# Mutational analysis of a minibinder against Csm2

The target is the CRISPR system Cms protein Csm2 from Pseudomonadota.

Target sequence: MDLNTPQVINIPQDISLKQPLNPKIFSDIAEAAAKRISQNGDKQNKSTQLRKYYDELAMWDDKIHCAADKNAEYQKSAPYIHMLRAKVAYASNRKSSGTPLVDEYFVRIFNHIINQIDSAETLHHAKLFYEAMLGFRKAQESK

Starting binder sequence: SEIELVKEYLRRLRERLRYAEAALAGAYGGDDFDDYSPAFYAYLRAFYRAEIAKYERRLAELQ

Folding the sequences together gives this model.
């Protein structure tokens, strides 16, 4: 450890959504992710684009956590949850004024989040992380 | 119980449906560069309406 260097959070590598969870996963780490997806200005990763992926992720989280057999419901839903990666890939190839809707930093972070989902629990952690990241991004916009 | 889980799911679905309807009614002021967003929220609206209908029927069966 370099004693003269500030602590650095490595995105997406430090986004770890399986137990044991880093105590700062939904705070400092989510804030660092939010800063990464904001660094290229405001023409990509617009709130309306990012909110859509949260809304669908939250839809699956609700369905599974309100199910009588959460494991069975997760297993039925897993292919569609992982389809979110294809939707983001599509958005990264669509253009508005010659610029893709989402940038490579968001795509890498999002894929890293989704790839860790393997159960109702990790789905819930993914949803919470994405929610925290969007919350920090919105707070940064007002500054 | 299954009845309580279905009631909670319906409560959440109705809230999410209201959000999707508000989004389609124009909640995207100023920040709307993407013509994909209306299609996306129309998809969610349709999903939530179908889920509500399904689970309202299920709730009736359980009661």
């Amino acid at each position: 450890m370099d004693l003269n260097t500030p602590q650095v959070i490595n995105i997406p590598q430090d986004i770890s959504l399986k137990q044991p969870l880093n105590p700062k996963i939904f705070s400092d780490i989510a804030e660092a992710a939010a800063k990464r997806i904001s660094q290229n200005g405001d023409k990509q990763n617009k709130s309306t684009q990012l909110r859509k992926y949260y809304d669908e992720l939250a839809m699956w989280d609700d369905k599974i956590h309100c199910a009588a057999d959460k494991n069975a419901e997760y297993q039925k839903s897993a292919p569609y949850i992982h389809m979110l990666r294809a939707k983001v890939a599509y958005a990264s190839n669509r253009k508005s004024s010659g610029t893709p809707l989402v940038d490579e930093y968001f795509v890498r972070i999002f894929n890293h989040i989704i790839n860790q989902i393997d159960s109702a629990e990790t789905l819930h952690h993914a949803k919470l992380f994405y929610e925290a990241m969007l919350g920090f991004r919105k707070a940064q916009e007002s500054k | 119980s299954e009845i309580e889980l279905v009631k909670e799911y319906l409560r959440r679905l109705r809230e999410r449906l209201r959000y999707a309807e508000a989004a389609l009614a124009g909640a995207y002021g100023g920040d709307d560069f993407d013509d994909y967003s209306p299609a996306f929220y129309a998809y969610l609206r349709a999903f939530y309406r179908a889920e509500i209908a399904k689970y309202e029927r299920r709730l009736a069966e359980l009661q």

All structures and outcomes here are computed, so designs are judged by their predicted interfaces and not by measured affinity.

## The binder's first helix and connecting loop

Step 1 applies L5Y+R16V+F33V to the starting design, which is the initial reference (the best design so far). In the binder's first helix, Leu5 rests against target Cys66 and Ala68, while Arg16 touches target Ala58 and forms a salt bridge with Asp62. Binder Phe33, in the loop, has no steady partner. The set is predicted to weaken binding greatly, and the variant cannot be placed reliably on the target. Loss of the salt bridge or crowding by the larger tyrosine could be responsible.

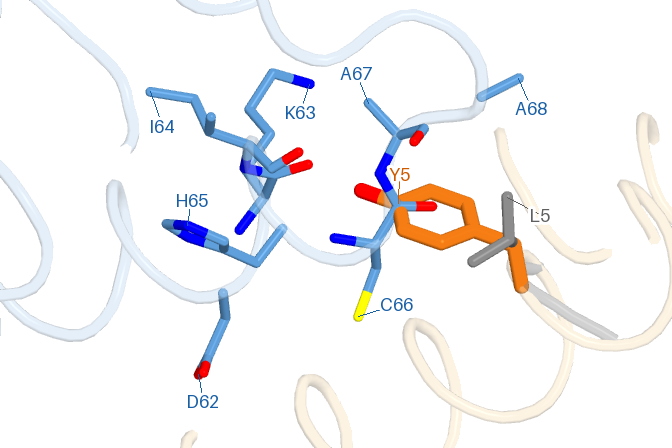
L5Y overlaid on the reference pose beside target residues Asp62 to Ala68, with the old side chain gray, the new one orange and the target blue. These views use one predicted model apiece and draw its polar contacts as dashes; only those that persist from model to model count as bonds in the text.

Step 2, L5K+Y19V+Y43W, again replaces Leu5, along with first-helix Tyr19, which lies against target Arg51, and second-helix Tyr43, which grazes target Glu56 and Lys87. Predicted affinity is much lower. No dependable binding mode emerges; lysine and valine may fit less well than the side chains they replace, but the three effects cannot be separated.

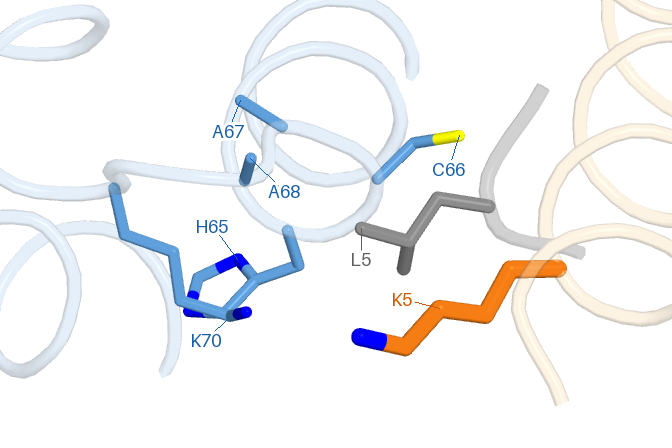
L5K near target Cys66, Ala68 and Lys70.

Step 3, D31Q+F33Y+D35M, alters the loop and the start of the second helix. Binder Asp31 and Asp35 form salt bridges with target Lys46 and Arg94, respectively, and Phe33 is unengaged. The mutations are predicted to be tolerated, with essentially no change, and the reference stays. None of the new side chains holds a steady contact. Both bridges therefore seem dispensable, as ion pairs exposed to water often are.

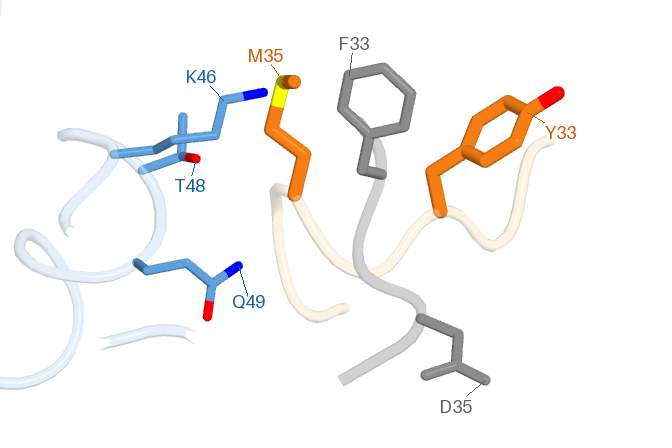
F33Y and D35M near target Lys46, Thr48 and Gln49, with the old binder overlaid on the new pose.

## The surface from target Met59 to Cys66

Step 4 introduces E15R+Y48H+A50S. Tyr48, in the binder's second helix, contacts target Met59, whereas Glu15 in the first helix and Ala50 in the second have no steady partners. Predicted affinity is much higher, and this variant becomes the reference. His48 keeps the Met59 contact, and Arg15 and Ser50 remain unengaged. Elsewhere, binder Phe40 gains contact with target Glu56, and binder Leu44 with Met59. The second helix may seat better, although no single mutation can be credited.

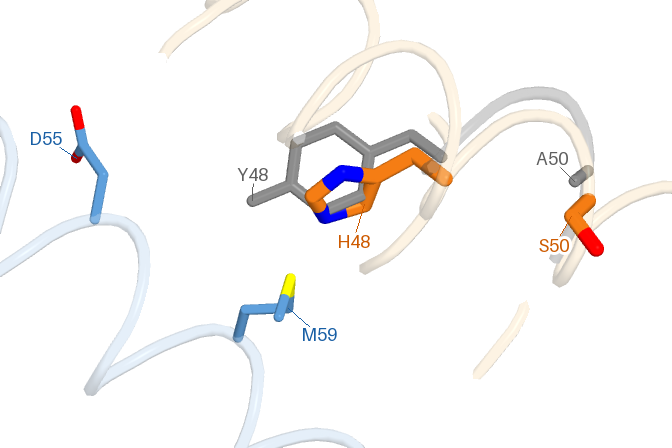
Y48H and A50S with target Asp55 and Met59.

Step 5, D35Y+L44H+E51Q, lies wholly in the second helix. Binder Asp35 now only brushes target Arg94, Leu44 sits against target Asp55, Glu56 and Met59, and Glu51 pairs with target Lys63. The combination is predicted to be severely damaging. The binder's placement becomes uncertain, plausibly because a polar ring replaces a well-packed leucine just as a salt bridge is removed.

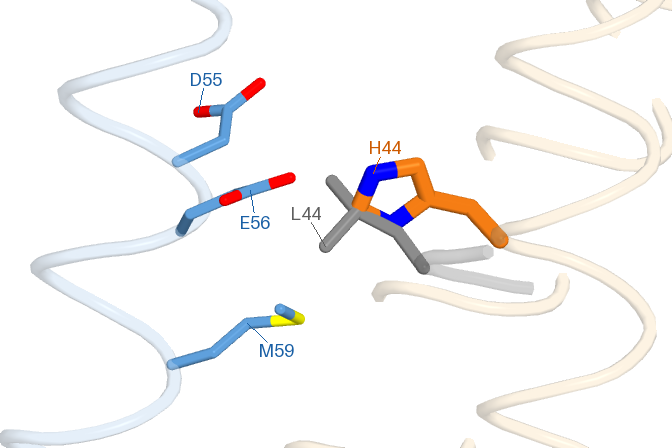
L44H facing target Asp55, Glu56 and Met59.

Step 6 tests R12M+F33I+Y55L. First-helix Arg12 lies along target Asp62 and Cys66 and forms a salt bridge with the aspartate. Loop residue Phe33 and second-helix Tyr55 make only glancing contact with target Gln49 and Lys63, respectively. Predicted affinity falls sharply, and the complex has no well-defined arrangement. Methionine cannot supply arginine's charge, a likely but unisolated cause.

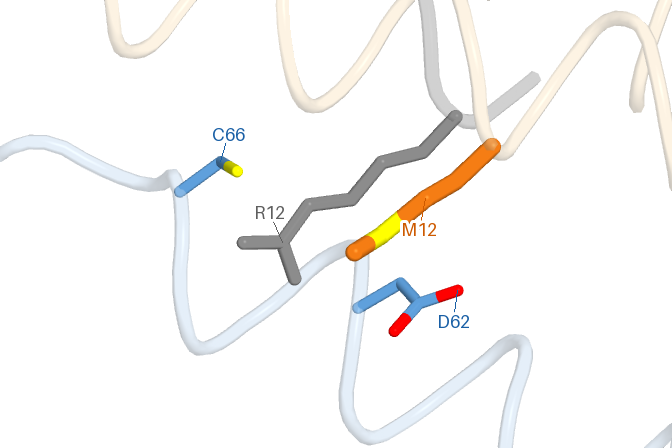
R12M beside target Asp62 and Cys66.

## The binder's aromatic side chains

Step 7 makes the single mutation Y19R, replacing a ring that now contacts target Arg51 and Asp55. It is predicted to weaken binding greatly. Arg19 brings a positive charge close to Arg51, and binder Phe40 and Leu44 lose some of their packing. Repulsion, loss of the ring, or both probably unsettle the interface.

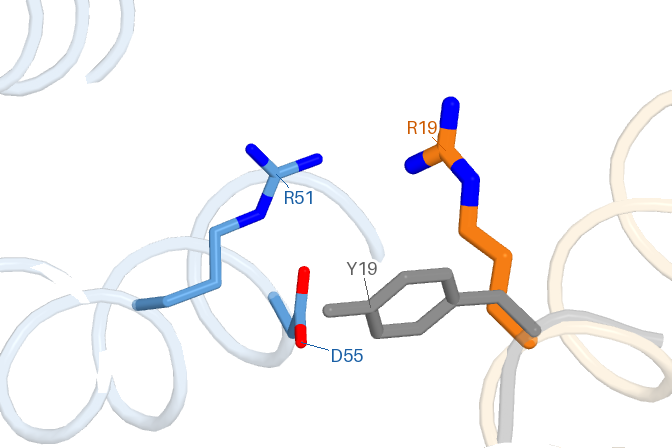
Y19R with target Arg51 and Asp55.

Step 8, Y19D+F40Y+Y43W, changes the same tyrosine and two second-helix rings. Phe40 nestles among target Lys52, Tyr53 and Glu56, while Tyr43 hydrogen-bonds to target Glu56 and touches Met59. Predicted affinity is lower. Asp19 has no steady partner, Tyr40 hydrogen-bonds to target Glu56 and Lys87, and Trp43 meets target Met59 and Trp60. The binder shifts, and its Leu5 and Arg12 lose packing, so the new contacts appear to come at the first helix's expense.

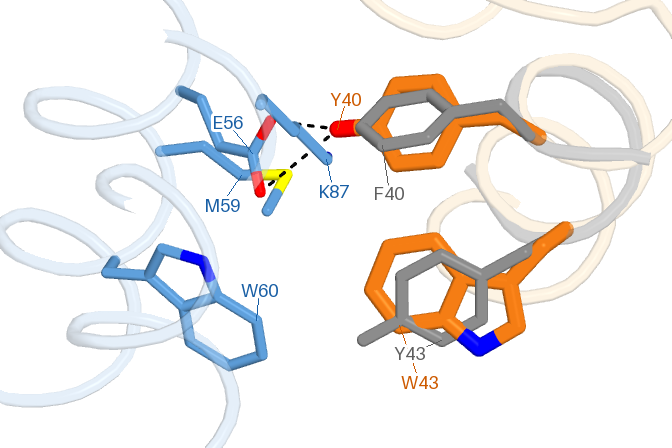
F40Y and Y43W with target Glu56, Met59, Trp60 and Lys87, the old binder overlaid on the new pose.

Step 9, F40L, changes only the ring that contacts target Lys52, Tyr53 and Glu56. The mutation is predicted to be highly damaging. Leu40 retains just Lys52, the binder moves, and its Asp32 and Ser37 lose hydrogen bonds to the target. Hydrophobicity alone seems insufficient here, where a broad, flat ring can span several side chains.

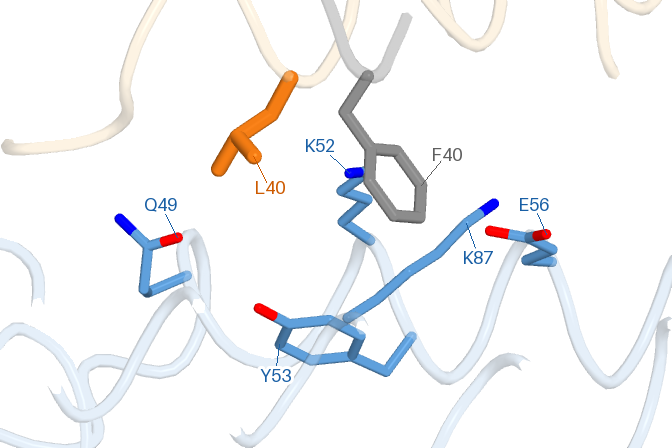
F40L among target Gln49, Lys52, Tyr53, Glu56 and Lys87.

Step 10 combines Y19K+A22E+F47Y. Tyr19 contacts target Arg51 and Asp55, first-helix Ala22 has no steady partner, and second-helix Phe47 leans on target Met59 and Trp60. The result is a much lower predicted affinity. Lys19 sits near the like-charged Arg51, Tyr47 keeps only Met59, and Glu22 is unengaged. The resemblance to step 7 implicates position 19, though the lost Trp60 contact may contribute.

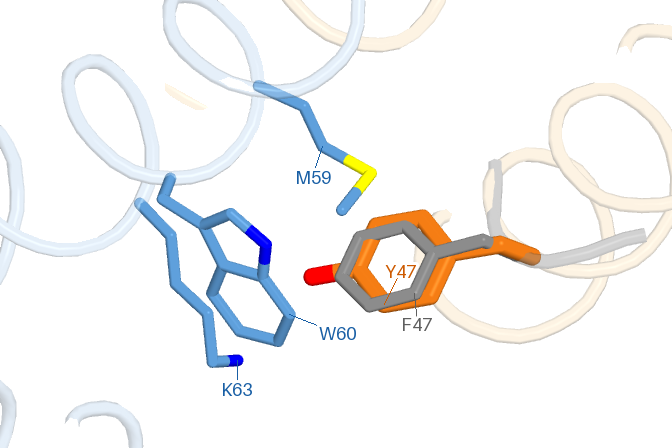
F47Y beside target Met59, Trp60 and Lys63.

Step 11, F40K, puts lysine in place of the ring between target Lys52, Tyr53 and Glu56. Binding is predicted to be far weaker, and the model no longer settles on a trustworthy placement. Although Glu56 offers an opposite charge, a flexible lysine probably cannot replace the ring's packing, and Lys52 may repel it.

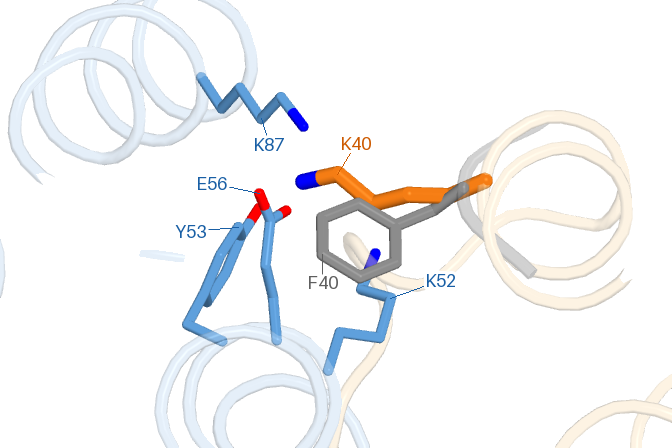
F40K overlaid on the reference pose with target Lys52, Tyr53, Glu56 and Lys87.

In step 12, F47Q exchanges the ring on target Met59 and Trp60 for an amide. A large loss of affinity is predicted. The structure is too uncertain to assign new contacts, but polar glutamine is presumably a poor partner for these nonpolar side chains.

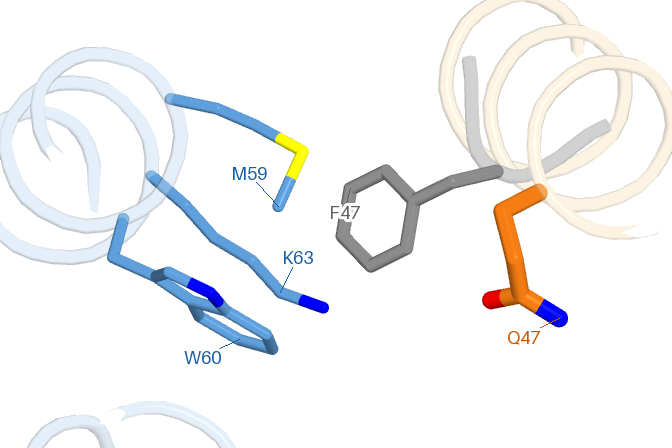
F47Q near target Met59, Trp60 and Lys63.

Step 13 isolates Y43W, at the tyrosine that contacts target Met59 and hydrogen-bonds to Glu56. Alone, the mutation is predicted to weaken binding greatly. Trp43 still touches both residues but lacks the hydrogen bond, and binder Asp32 and Ser37 also lose hydrogen bonds. The missing hydroxyl or the bulkier ring may disturb the fit as far as the loop.

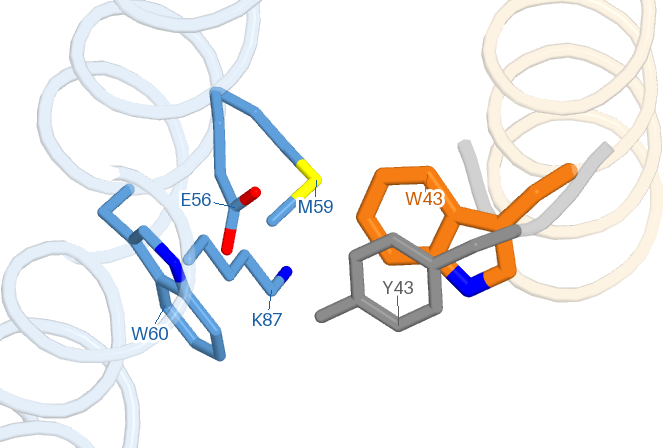
Y43W with target Glu56, Met59, Trp60 and Lys87.

## Charged contacts along the interface

Step 14, D32K, reverses a charge in the binder's loop. Asp32 forms a salt bridge with target Lys46 and lies against target Gln49, with which it shares a backbone hydrogen bond. The reversal is predicted to be damaging. Lys32 holds no steady contact, and binder Ser37 loses its hydrogen bond to target Lys52. An acidic residue probably helps hold the loop against this basic region.

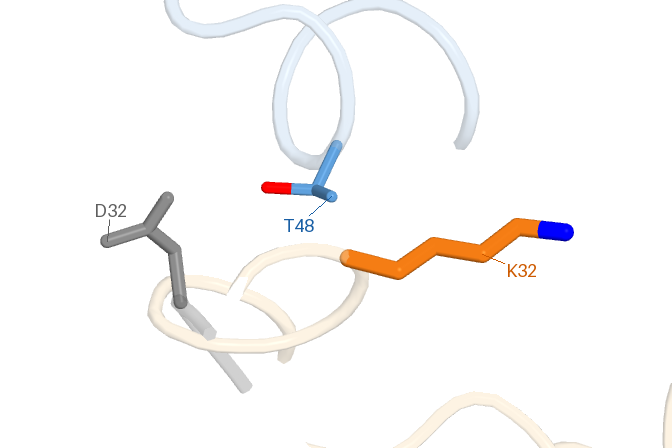
D32K near target Thr48, with the old binder overlaid on the new pose.

Step 15, R12K+Y19E+E51Q, replaces the binder's salt-bridge partners for target Asp62 and Lys63, together with the ring on target Arg51 and Asp55. Predicted affinity drops steeply. Lys12 touches Asp62 without a salt bridge, Glu19 approaches the like-charged Asp55, and Gln51 disengages. Any of these could matter. Position 19 faces both a positive and a negative side chain, which may make either charge awkward there.

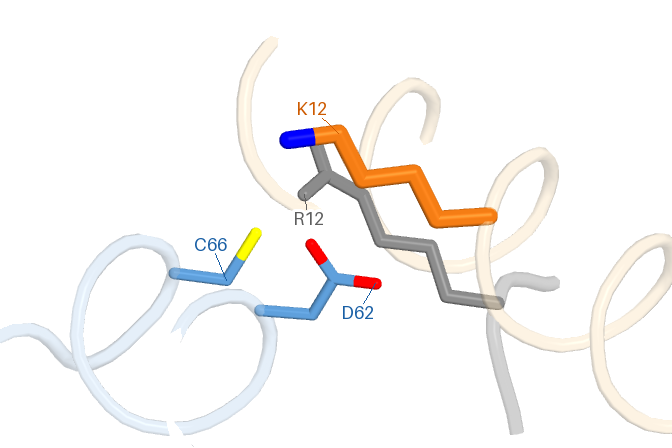
R12K with target Asp62 and Cys66.

## The start of the binder's second helix

Step 16, P38R, replaces a proline early in the second helix that has no steady target contact. The mutation is predicted to strengthen binding greatly, and it joins those of step 4 in a new reference. Arg38 is also unengaged, but its neighbors gain contacts: Tyr36 and Tyr41 hydrogen-bond to the backbones of target Lys87 and Lys52, respectively, and Phe40 reaches Lys87. The effect seems indirect, perhaps because removing proline's backbone constraint lets the helix settle closer.

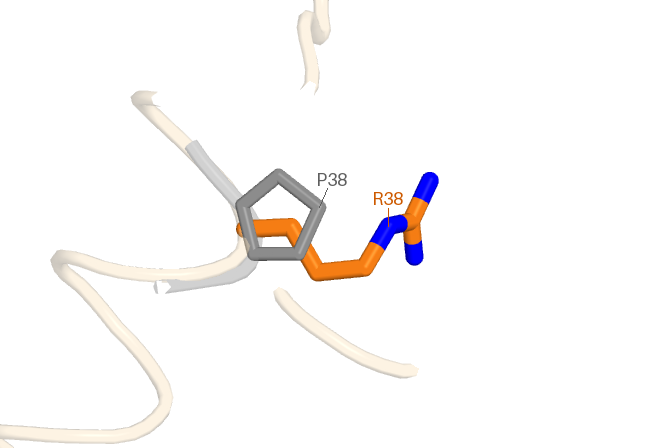
P38R, with no target residue close enough to be drawn.

Step 17 applies L5A+R16Y+F40Y. Leu5 contacts target Cys66 and Ala68; Arg16 touches target Ala58 and pairs with Asp62, though it lies near target Lys127; and Phe40 meets target Lys52, Tyr53, Glu56 and Lys87. Predicted affinity is lower than that of the reference. Tyr40 keeps these partners and adds a hydrogen bond to Glu56, but Ala5 and Tyr16 only skim the target, and binder Arg12 loses packing. As in step 8, a looser first helix may outweigh the added bond.

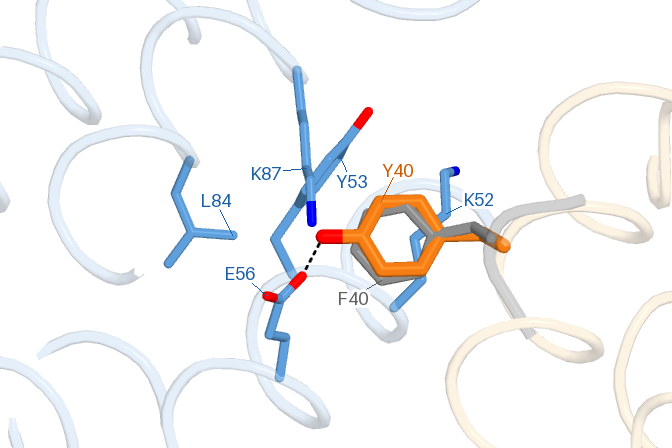
F40Y among target Lys52, Tyr53, Glu56, Leu84 and Lys87.

Step 18, R12N+S37D+F40N, replaces the arginine on target Asp62 and Cys66, the same Phe40 ring, and second-helix Ser37, which hydrogen-bonds to target Gln49 and Lys52. The set is predicted to be strongly damaging. Asp37 keeps the bond to Gln49 and forms salt bridges with target Lys52 and Arg94, but Asn12 touches Asp62 without an ion pair, and Asn40 scarcely reaches Lys52. The new bridges apparently cannot offset the losses.

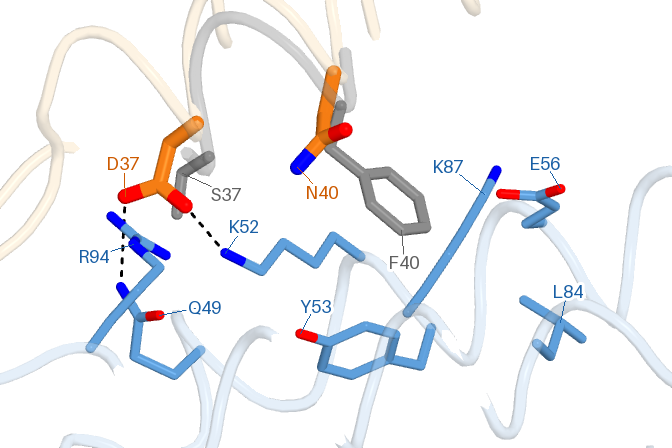
F40N and S37D with target residues including Gln49, Lys52, Glu56 and Arg94.

## The overall interface and the preferences of Csm2

The best design is the reference from step 16, E15R+P38R+Y48H+A50S, whose predicted affinity is much higher than that of the starting design and whose interface is modelled with confidence.

Final binder sequence: SEIELVKEYLRRLRRRLRYAEAALAGAYGGDDFDDYSRAFYAYLRAFHRSEIAKYERRLAELQ

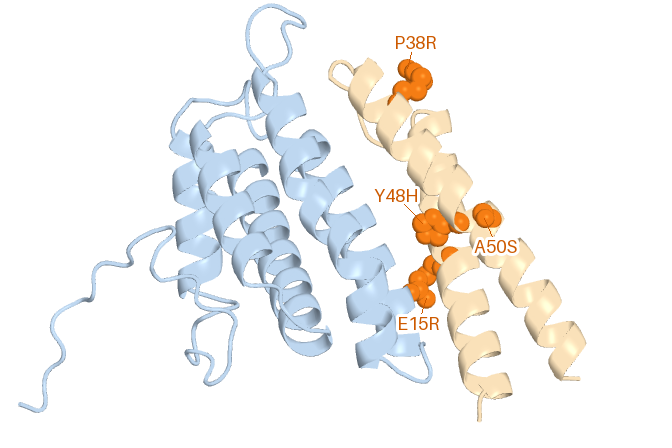
The whole final complex, with the target pale blue, the binder pale orange and the side chains that differ from the start as orange spheres.

The predictions favor a second helix that presents closely fitted aromatic and nonpolar side chains. Single mutations support Phe40 among target Lys52, Tyr53, Glu56 and Lys87, Phe47 on target Met59 and Trp60, and tyrosine over tryptophan at position 43. Binder Tyr36, Ser37, Tyr41, Leu44 and His48 complete this face, although their separate contributions are untested.

On the first helix, the predictions favor an uncharged ring, Tyr19, against target Arg51, and in the loop they prefer aspartate to lysine at position 32. Combined mutations further suggest keeping Arg12 and Arg16 for target Asp62, Leu5 for target Cys66 and Ala68, and Glu51 for target Lys63.

The predictions argue against a charge at binder position 19, nonaromatic side chains at 40 and 47, and new polar contacts obtained at the cost of existing packing. They also favor arginine over proline at position 38. Both predicted gains arise with new contacts at unmutated residues, so positions that may influence how the second helix sits deserve attention alongside those that touch Csm2.